# Shaping a minibinder for a DUF2399 protein

The target is a DUF2399 domain-containing protein from Micromonospora sp. KC723.

Target sequence: MKHALTLREIRRLAPLRLAPQTVHVCENPRVLEAAADVGAAAAIVCTMGNPTTVTLALLDAVMESPDVRLLYHGDFDWPGIAIADRIMRRYHAQPWQFMAADYRWAVAQATERGTPQQPLTGRASETPWDPALSSAMAETATAIHEEAVIGRLLDDLRRRR

Starting binder: MDDDAEKVLVQLLNPNGDPVRVEFTLDPDGTLTVRAFDPDADEDDPAFRALRAALERVARRRR

In silico complex, binder last:
């Protein structure tokens, strides 16, 4: 059942203070589902595609806590790069397995496994957090979506608290 | 008929370090709601209530 707080209730609550934690921001809800399936306790926010008003409101509230850090992973395609740039600039988030080396690893895995390549299309965007990433993506011209690397993300989430 | 509500799914750590899974929904009229996602979740947990209130405060500022 959905419940909304009244103005009176909001005025009586103290400001939010989250415990110290690293919040992992990702795009595909399958990442959160996989973490839940294996009981990983890491903090995760799934944007479910392009961040909506509710996603940004949530992250704004989370970042009111001074001891919270954000890490971001998204799709290796040009729309995903643009979203990542926006999130990192808004919140000073750091890349989470979202560097050129991570992209090259994912492409090598897809090749090794014989997974059909997904063509990279659309207008290239810069990757200020790692200029080599944009170059690697443009040269290889293969899109890598989050579901292709869920296992690697999950391994990391199982180690973090 | 109208599926324009925005949703986000999260897992966050409460003060005890335990994961709490929640769904946030923002309706087109600007109403923000927060629901526990686990059947065993305690919606009266102070950390959950504080998070919900902070998000309602932020959502109201954006209207």
């Amino acid at each position: 059942m959905k419940h909304a707080l009244t103005l009176r209730e909001i005025r009586r609550l103290a400001p939010l203070r989250l415990a110290p934690q690293t919040v992992h921001v990702c795009e595909n809800p399958r990442v959160l589902e996989a973490a839940a399936d294996v009981g990983a306790a890491a903090a995760i926010v799934c944007t479910m595609g392009n961040p909506t008003t509710v996603t940004l409101a949530l992250l704004d509230a989370v970042m009111e806590s001074p001891d919270v850090r954000l890490l971001y992973h998204g799709d290796f395609d040009w729309p995903g790069i643009a979203i990542a740039d926006r999130i990192m600039r808004r919140y000073h988030a750091q890349p989470w397995q979202f560097m050129a080396a991570d992209y090259r690893w994912a492409v090598a895995q897809a090749t090794e496994r014989g997974t059909p390549q997904q063509p990279l299309t659309g207008r290239a965007s810069e990757t200020p957090w790692d200029p080599a990433l944009s170059s690697a993506m443009a040269e290889t011209a293969t899109a890598i979506h989050e579901e292709a690397v869920i296992g690697r993300l999950l391994d990391d989430l199982r180690r973090r608290r | 008929m109208d599926d324009d509500a925005e949703k986000v799914l999260v897992q966050l750590l409460n003060p005890n370090g335990d994961p709490v899974r929640v769904e946030f929904t923002l309706d087109p009229d600007g109403t923000l709601t927060v629901r526990a996602f686990d059947p065993d979740a305690d919606e009266d947990d102070p950390a959950f209530r504080a998070l919900r209130a902070a998000l309602e405060r932020v959502a109201r500022r954006r209207r």

Every structure and binding effect described here is predicted by computation rather than measured.

## The binder's helix and strands

Step 1. The starting design, our first incumbent, has no reliable pose, so its contacts are unknown. Does R62→V, in the binder's helix, leave predicted binding better or worse?

Result: Neither; it looks about equal, and the incumbent stays. With valine in place of the charged arginine, the binder's placement remains uncertain.

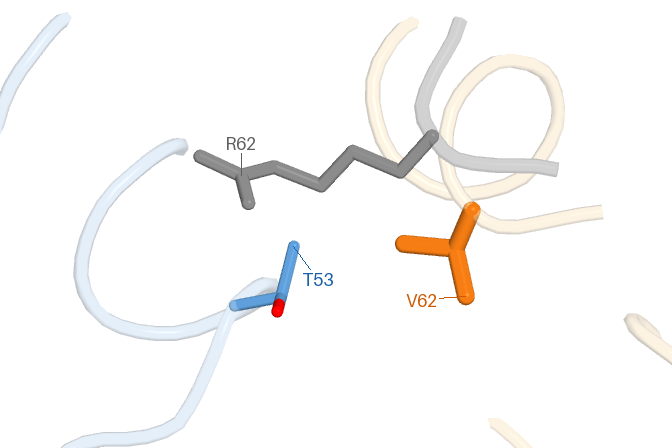
R62→V near target T53, with the old binder laid onto the new pose, the old side chain gray, the new one orange and target residues blue. Each close-up shows one of several predicted models, with close polar atoms joined by dashes; the text goes by what most predictions agree on, which may be fewer bonds.

Step 2. Is T25→E, which adds a negative charge to the binder's second strand, favourable or unfavourable for binding?

Result: It looks neutral in the prediction and is not kept. The glutamate finds no consistent partner on the target.

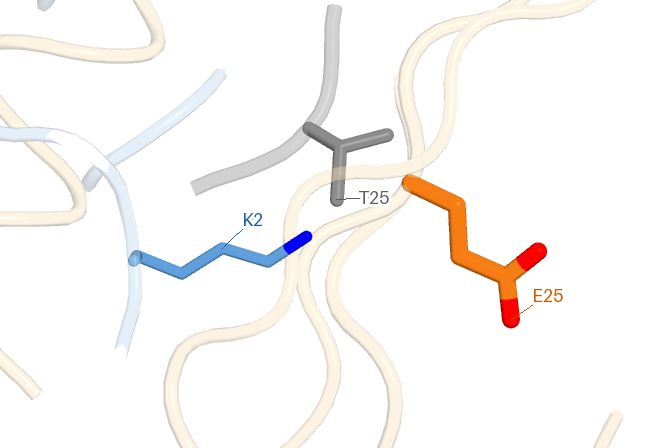
T25→E, shown with target K2.

Step 3. Does the binder do better with Q11→M in its first strand and L13→Y in the following loop?

Result: No, predicted binding is about the same, and neither is kept. Binder M11 pairs its backbone with that of target I44. Binder Y13 hydrogen-bonds with target A19, Q21 and A42 and rests against Q21 and A41 through A43. Plausible contacts alone evidently do not ensure a gain.

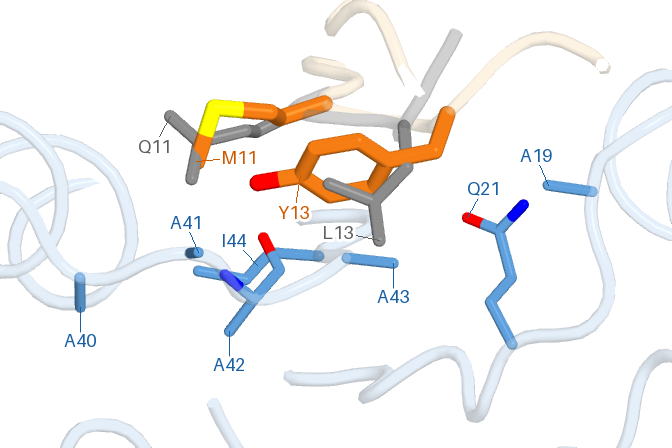
Q11→M and L13→Y with target A19, Q21 and A40 through I44.

Step 4. Does combining K7→R in the binder's first strand with L55→F in its helix favour binding or disfavour it?

Result: Neither, the prediction suggests. The pose remains unresolved, and the starting design stays.

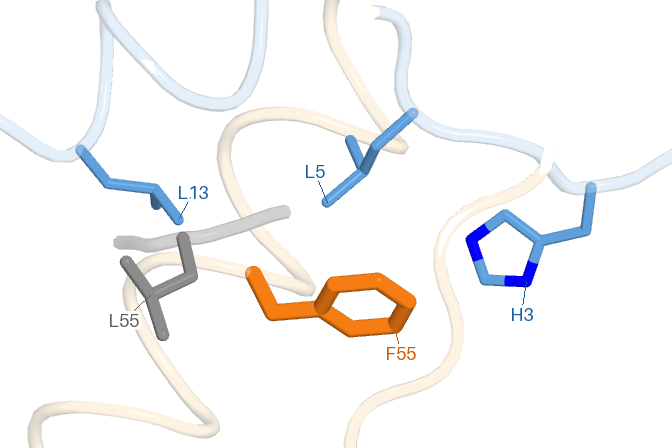
L55→F near target H3, L5 and L13, with the old binder overlaid on the new pose.

## In and beside the binder's loops

Step 5. Suppose P19→V is introduced into a binder loop, freeing the backbone from proline's ring. What happens to binding?

Result: Little change is expected. The valine touches target A41 to no apparent benefit, so proline stays.

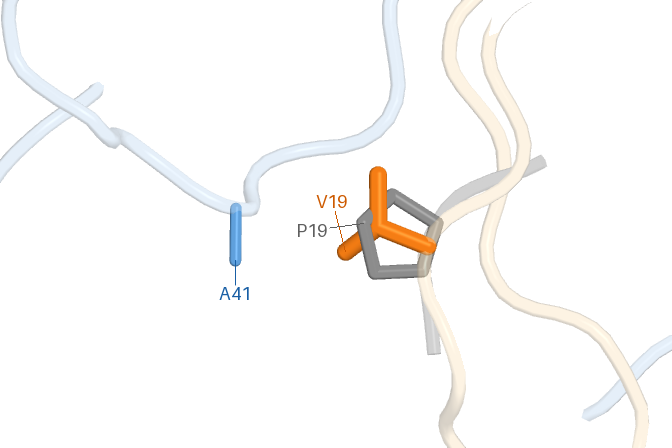
P19→V beside target A41.

Step 6. Is binding increased, decreased or unchanged by Q11→F in the binder's first strand?

Result: Predicted binding decreases, and the substitution is dropped. Phenylalanine may be too bulky and rigid here, but there is no dependable pose to support an explanation.

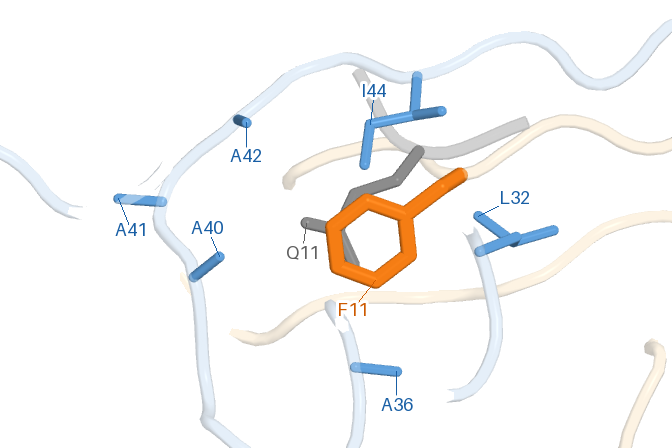
Q11→F with target L32, A36, A40 through A42 and I44.

Step 7. Does L13→P, in the loop after that strand, leave the binder better or worse than the incumbent?

Result: Better in predicted binding, and this becomes the incumbent. Binder P13 lies against A43 in a target loop. Proline restricts the backbone and may hold the strand's end in a shape suited to docking, which the earlier tyrosine would not enforce.

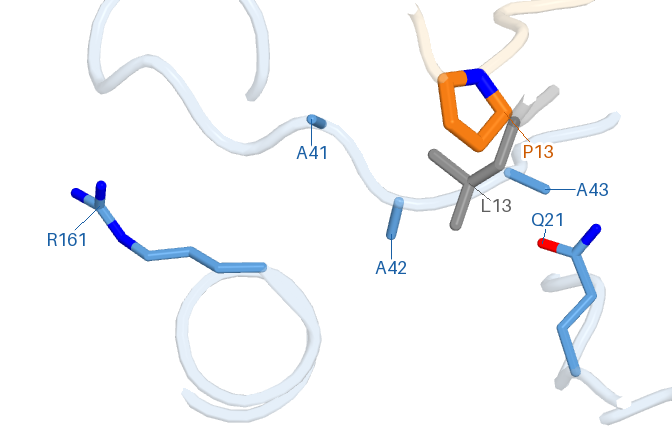
L13→P with target Q21, A41 through A43 and R161.

## The third strand and the helix

Step 8. Binder R35, in the third strand, only grazes target M1. Is R35→E favourable or unfavourable?

Result: Neither; the computed effect looks neutral, and arginine stays. The glutamate just brushes target K2, so the position is probably too peripheral for its charge to matter.

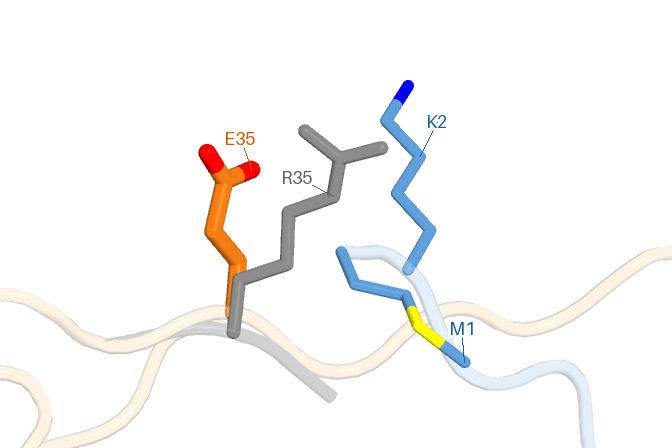
R35→E near target M1 and K2.

Step 9. Binder L32, in the third strand, pairs backbones with target L5 and touches L5 and I10, while E56 in the binder's helix meets target H3. Is binding better with L32→Y and E56→D?

Result: No, it is predicted to be about the same, and both are set aside. The tyrosine keeps leucine's contacts and adds target T6, L7 and V54, while the aspartate hydrogen-bonds to target H3. Other contacts form near the target's N-terminus, but binder E6 loses target T53 and V54, so gains and losses may cancel.

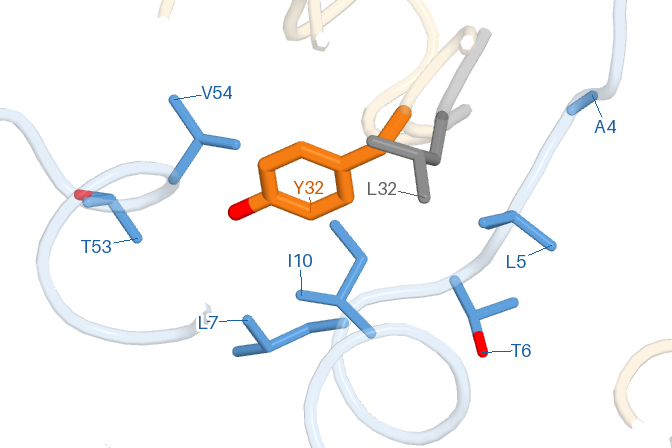
L32→Y with target A4 through L7, I10, T53 and V54.

Step 10. A50, in the binder's helix, has no lasting contact with the target. Does A50→R favour binding or disfavour it?

Result: The prediction favours it, and it joins the incumbent. The arginine only skims target A61, E64 and S65, but the pose moves: binder V10 meets target L58 and binder L51 meets target A61 and V62, while binder T33 leaves target K2. The benefit may come from better nonpolar packing along the target helix.

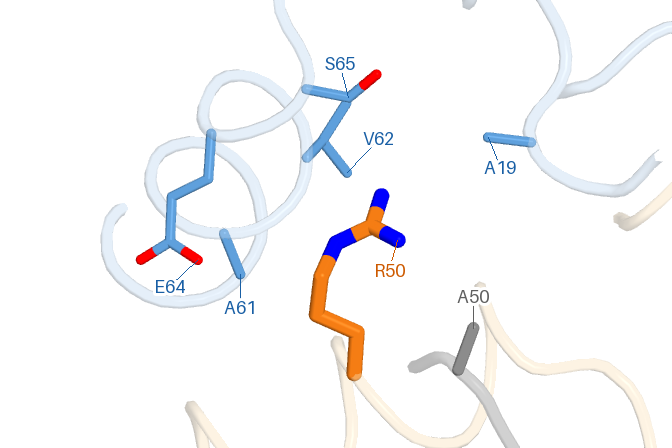
A50→R near target A61, V62, E64 and S65, with the old binder overlaid on the new pose.

Step 11. Binder T31, in the third strand, also lacks a regular target partner. What would happen to binding with T31→D?

Result: It is predicted to improve, and the substitution is carried forward. The aspartate has no steady partner either. As the binder repositions, its L9 reaches target L32 and its R57 loses a salt bridge to target E64. These contacts do not clearly explain the gain.

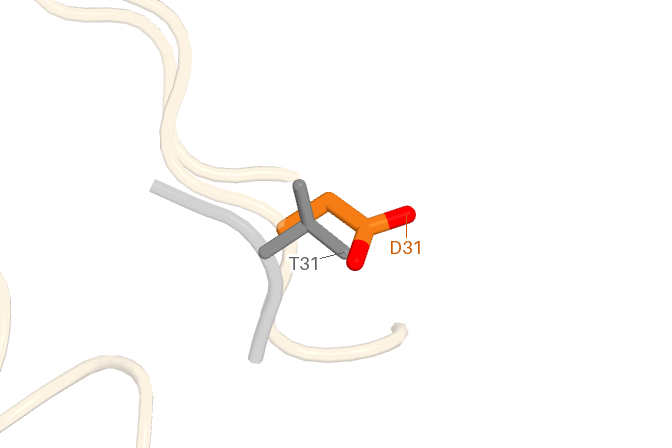
T31→D, with no target residue near enough to draw.

## The first strand and the helix

Step 12. Binder E6, in the first strand, sits against target T52, T53 and V54, hydrogen-bonding to the backbone of T53 and V54. Is binding increased, decreased or unchanged by E6→Q?

Result: Predicted binding decreases sharply, so glutamate stays. Glutamine keeps the bond to target T53 but loses that to V54. The pose changes, and among other rearrangements binder K7 and L9 lose target M48 and L32, respectively. A charged carboxylate probably suits the exposed backbone NH groups at the start of this target helix better than a neutral amide does.

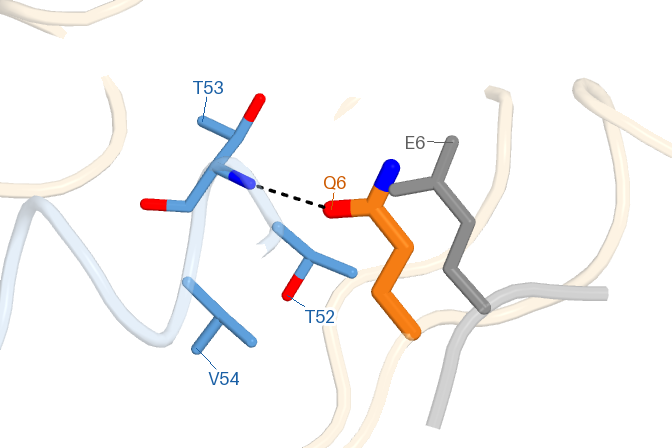
E6→Q beside target T52, T53 and V54.

Step 13. On the same strand, binder L9 touches target L32 and M48 and pairs backbones with C46. Binder Q11 pairs with target I44, touches L32 and I44, and hydrogen-bonds to the backbone of A40 and A42. Do L9→F and Q11→E leave binding better or worse?

Result: Far worse in the prediction, with no reliable pose left, and both are rejected. Phenylalanine may crowd the strand pairing, and glutamate cannot donate hydrogen bonds as glutamine does. Either or both could be responsible.

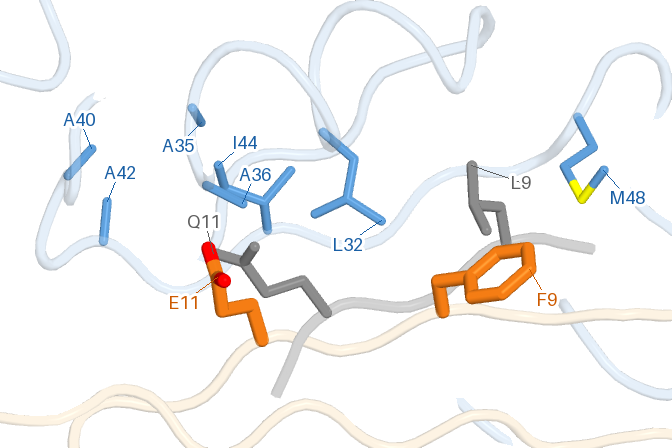
L9→F and Q11→E with target L32, A35, A36, A40, A42, I44 and M48.

Step 14. Between those positions, binder V10 rests on target L58. Is V10→F favourable or unfavourable?

Result: Strongly unfavourable for computed binding, so valine remains. The ring reaches target V45 as well as L58, but the binder is displaced, suggesting too little room for it.

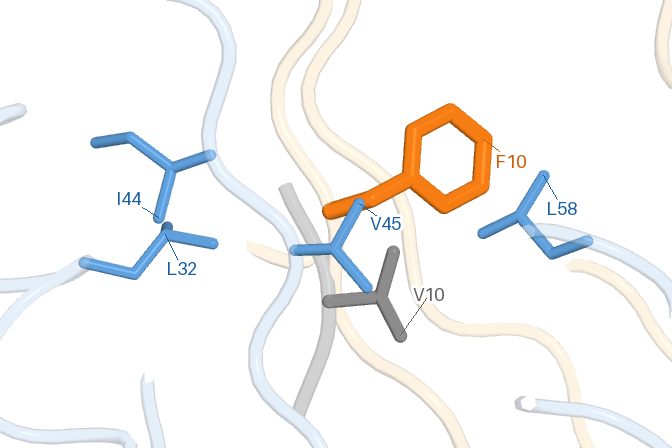
V10→F among target L32, I44, V45 and L58.

Step 15. A54, in the binder's helix, makes only glancing contact with target A61. Is binding better with A54→L?

Result: No, it is predicted to be worse, and the incumbent stands. In an altered pose, the leucine meets target L13 and L16, and binder F37 meets target L32 and E33. Binder V10 and L51 lose their hold on target L58, A61 and V62, so the larger side chain may pull the binder away from more useful packing.

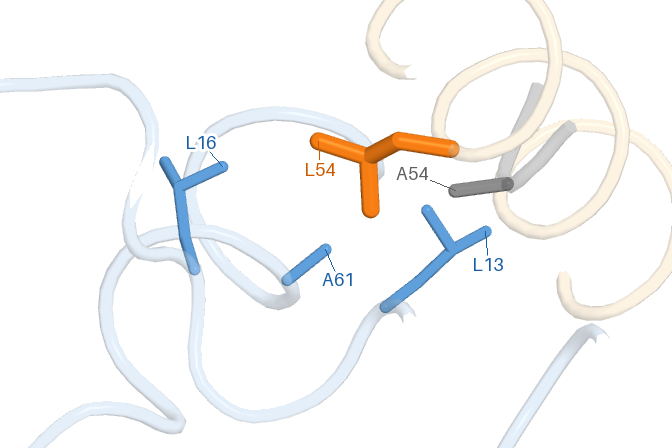
A54→L with target L13, L16 and A61, the old binder overlaid on the new pose.

Step 16. In the first strand, binder K7 touches target M48, while binder L9 touches target L32 and M48 and pairs with C46. Do K7→R and L9→A together favour binding or disfavour it?

Result: They favour predicted binding, and both enter the incumbent. The arginine still touches target M48, and the alanine keeps only the backbone pairing. Binder E23 gains target M48, while binder V10 loses target L58. A smaller residue may ease the strands together, but neither substitution is tested alone, so the credit cannot be assigned.

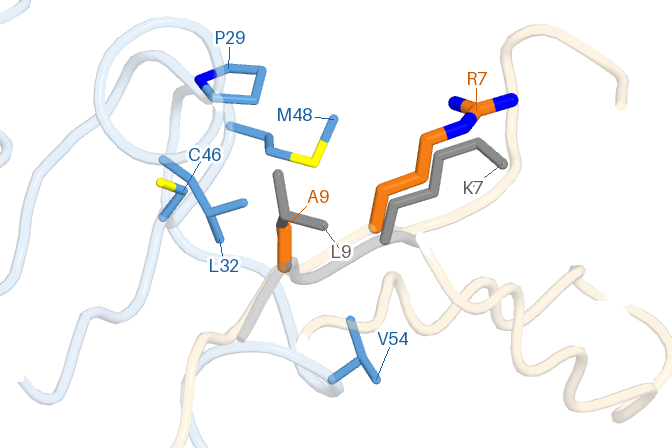
K7→R and L9→A with target P29, L32, C46, M48 and V54.

## The second strand and the helix

Step 17. Binder E23, in the second strand, now lies against target M48. Suppose E23→Y is introduced. What happens to binding?

Result: It is expected to weaken greatly, so glutamate stays. Tyrosine still touches target M48, but the binder shifts. Its V10 and L26 gain target V45 and T53, respectively, while its E6 loses the hydrogen bonds to target T53 and V54. As in step 12, disturbing that anchor may be the cost.

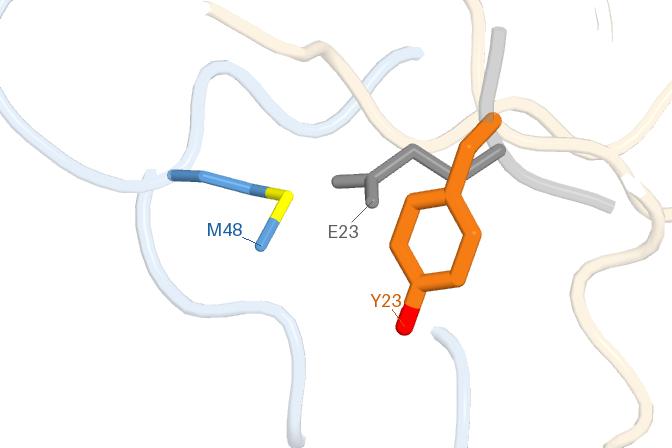
E23→Y beside target M48.

Step 18. L55, in the binder's helix, nestles against target V54, A57 and L58. Is binding increased, decreased or unchanged by L55→F alone?

Result: Modelled binding decreases greatly, and leucine is retained. The phenylalanine contacts target L5 and L13 instead. Despite some gains elsewhere in the shifted pose, binder E6, P13 and F24 lose packing against target V54, A42 and L58, respectively. The ring probably fits leucine's site poorly. In step 4, where it was part of a neutral pair, there was perhaps no settled interface to spoil.

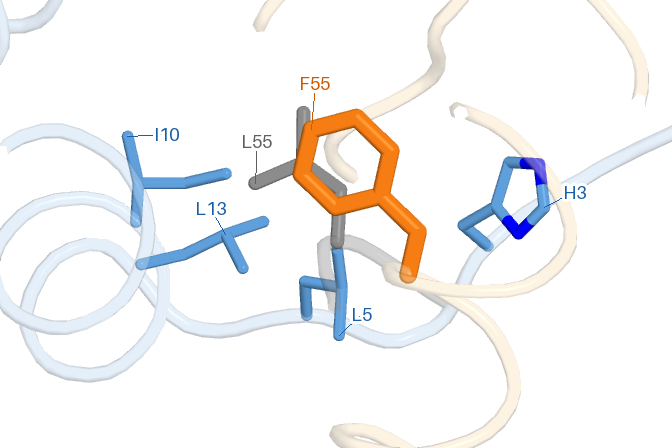
L55→F near target H3, L5, I10 and L13, with the old binder overlaid on the new pose.

## The whole interface

The best design carries K7→R, L9→A, L13→P, T31→D and A50→R. It is predicted to bind far better than the start, with a confidently modelled interface.

Final binder: MDDDAERVAVQLPNPNGDPVRVEFTLDPDGDLTVRAFDPDADEDDPAFRRLRAALERVARRRR

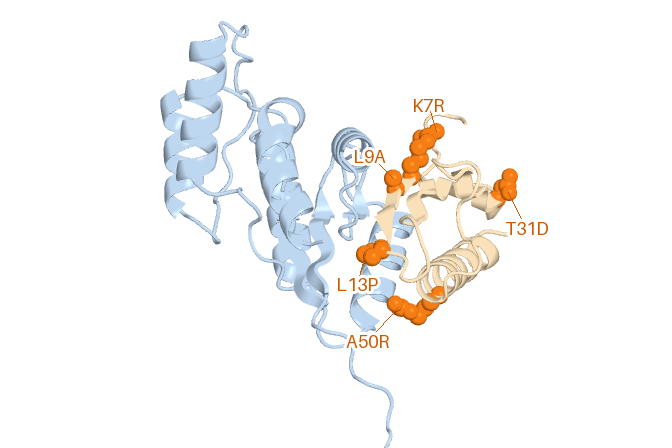
The final complex, with the target pale blue, the binder pale orange and side chains that differ from the start as orange spheres.

The predictions favour a binder strand that pairs with target I44 and C46 and has polar anchors at either end. Binder E6 offers a carboxylate to the backbone of target T53 and V54, and binder Q11 offers an amide to that of target A40 and A42. Proline at binder position 13 suits target A42 and A43, while binder R7 and A9 are favoured as a pair.

Alongside, nonpolar binder residues V8, F24, L26, L51 and L55 cover the target helix from V54 to V62. Binder R50 hydrogen-bonds to target S65 and the backbone of A61, and binder R7 and E23 rest on target M48. Binder D31 is favoured without any steady contact.

The predictions argue against removing the charge at binder position 6, placing aromatic rings at 10, 11, 23 or 55, enlarging 54 to leucine, or combining L9→F with Q11→E. Added bulk often finds new contacts on this target, but tends to move the binder out of its favoured pose.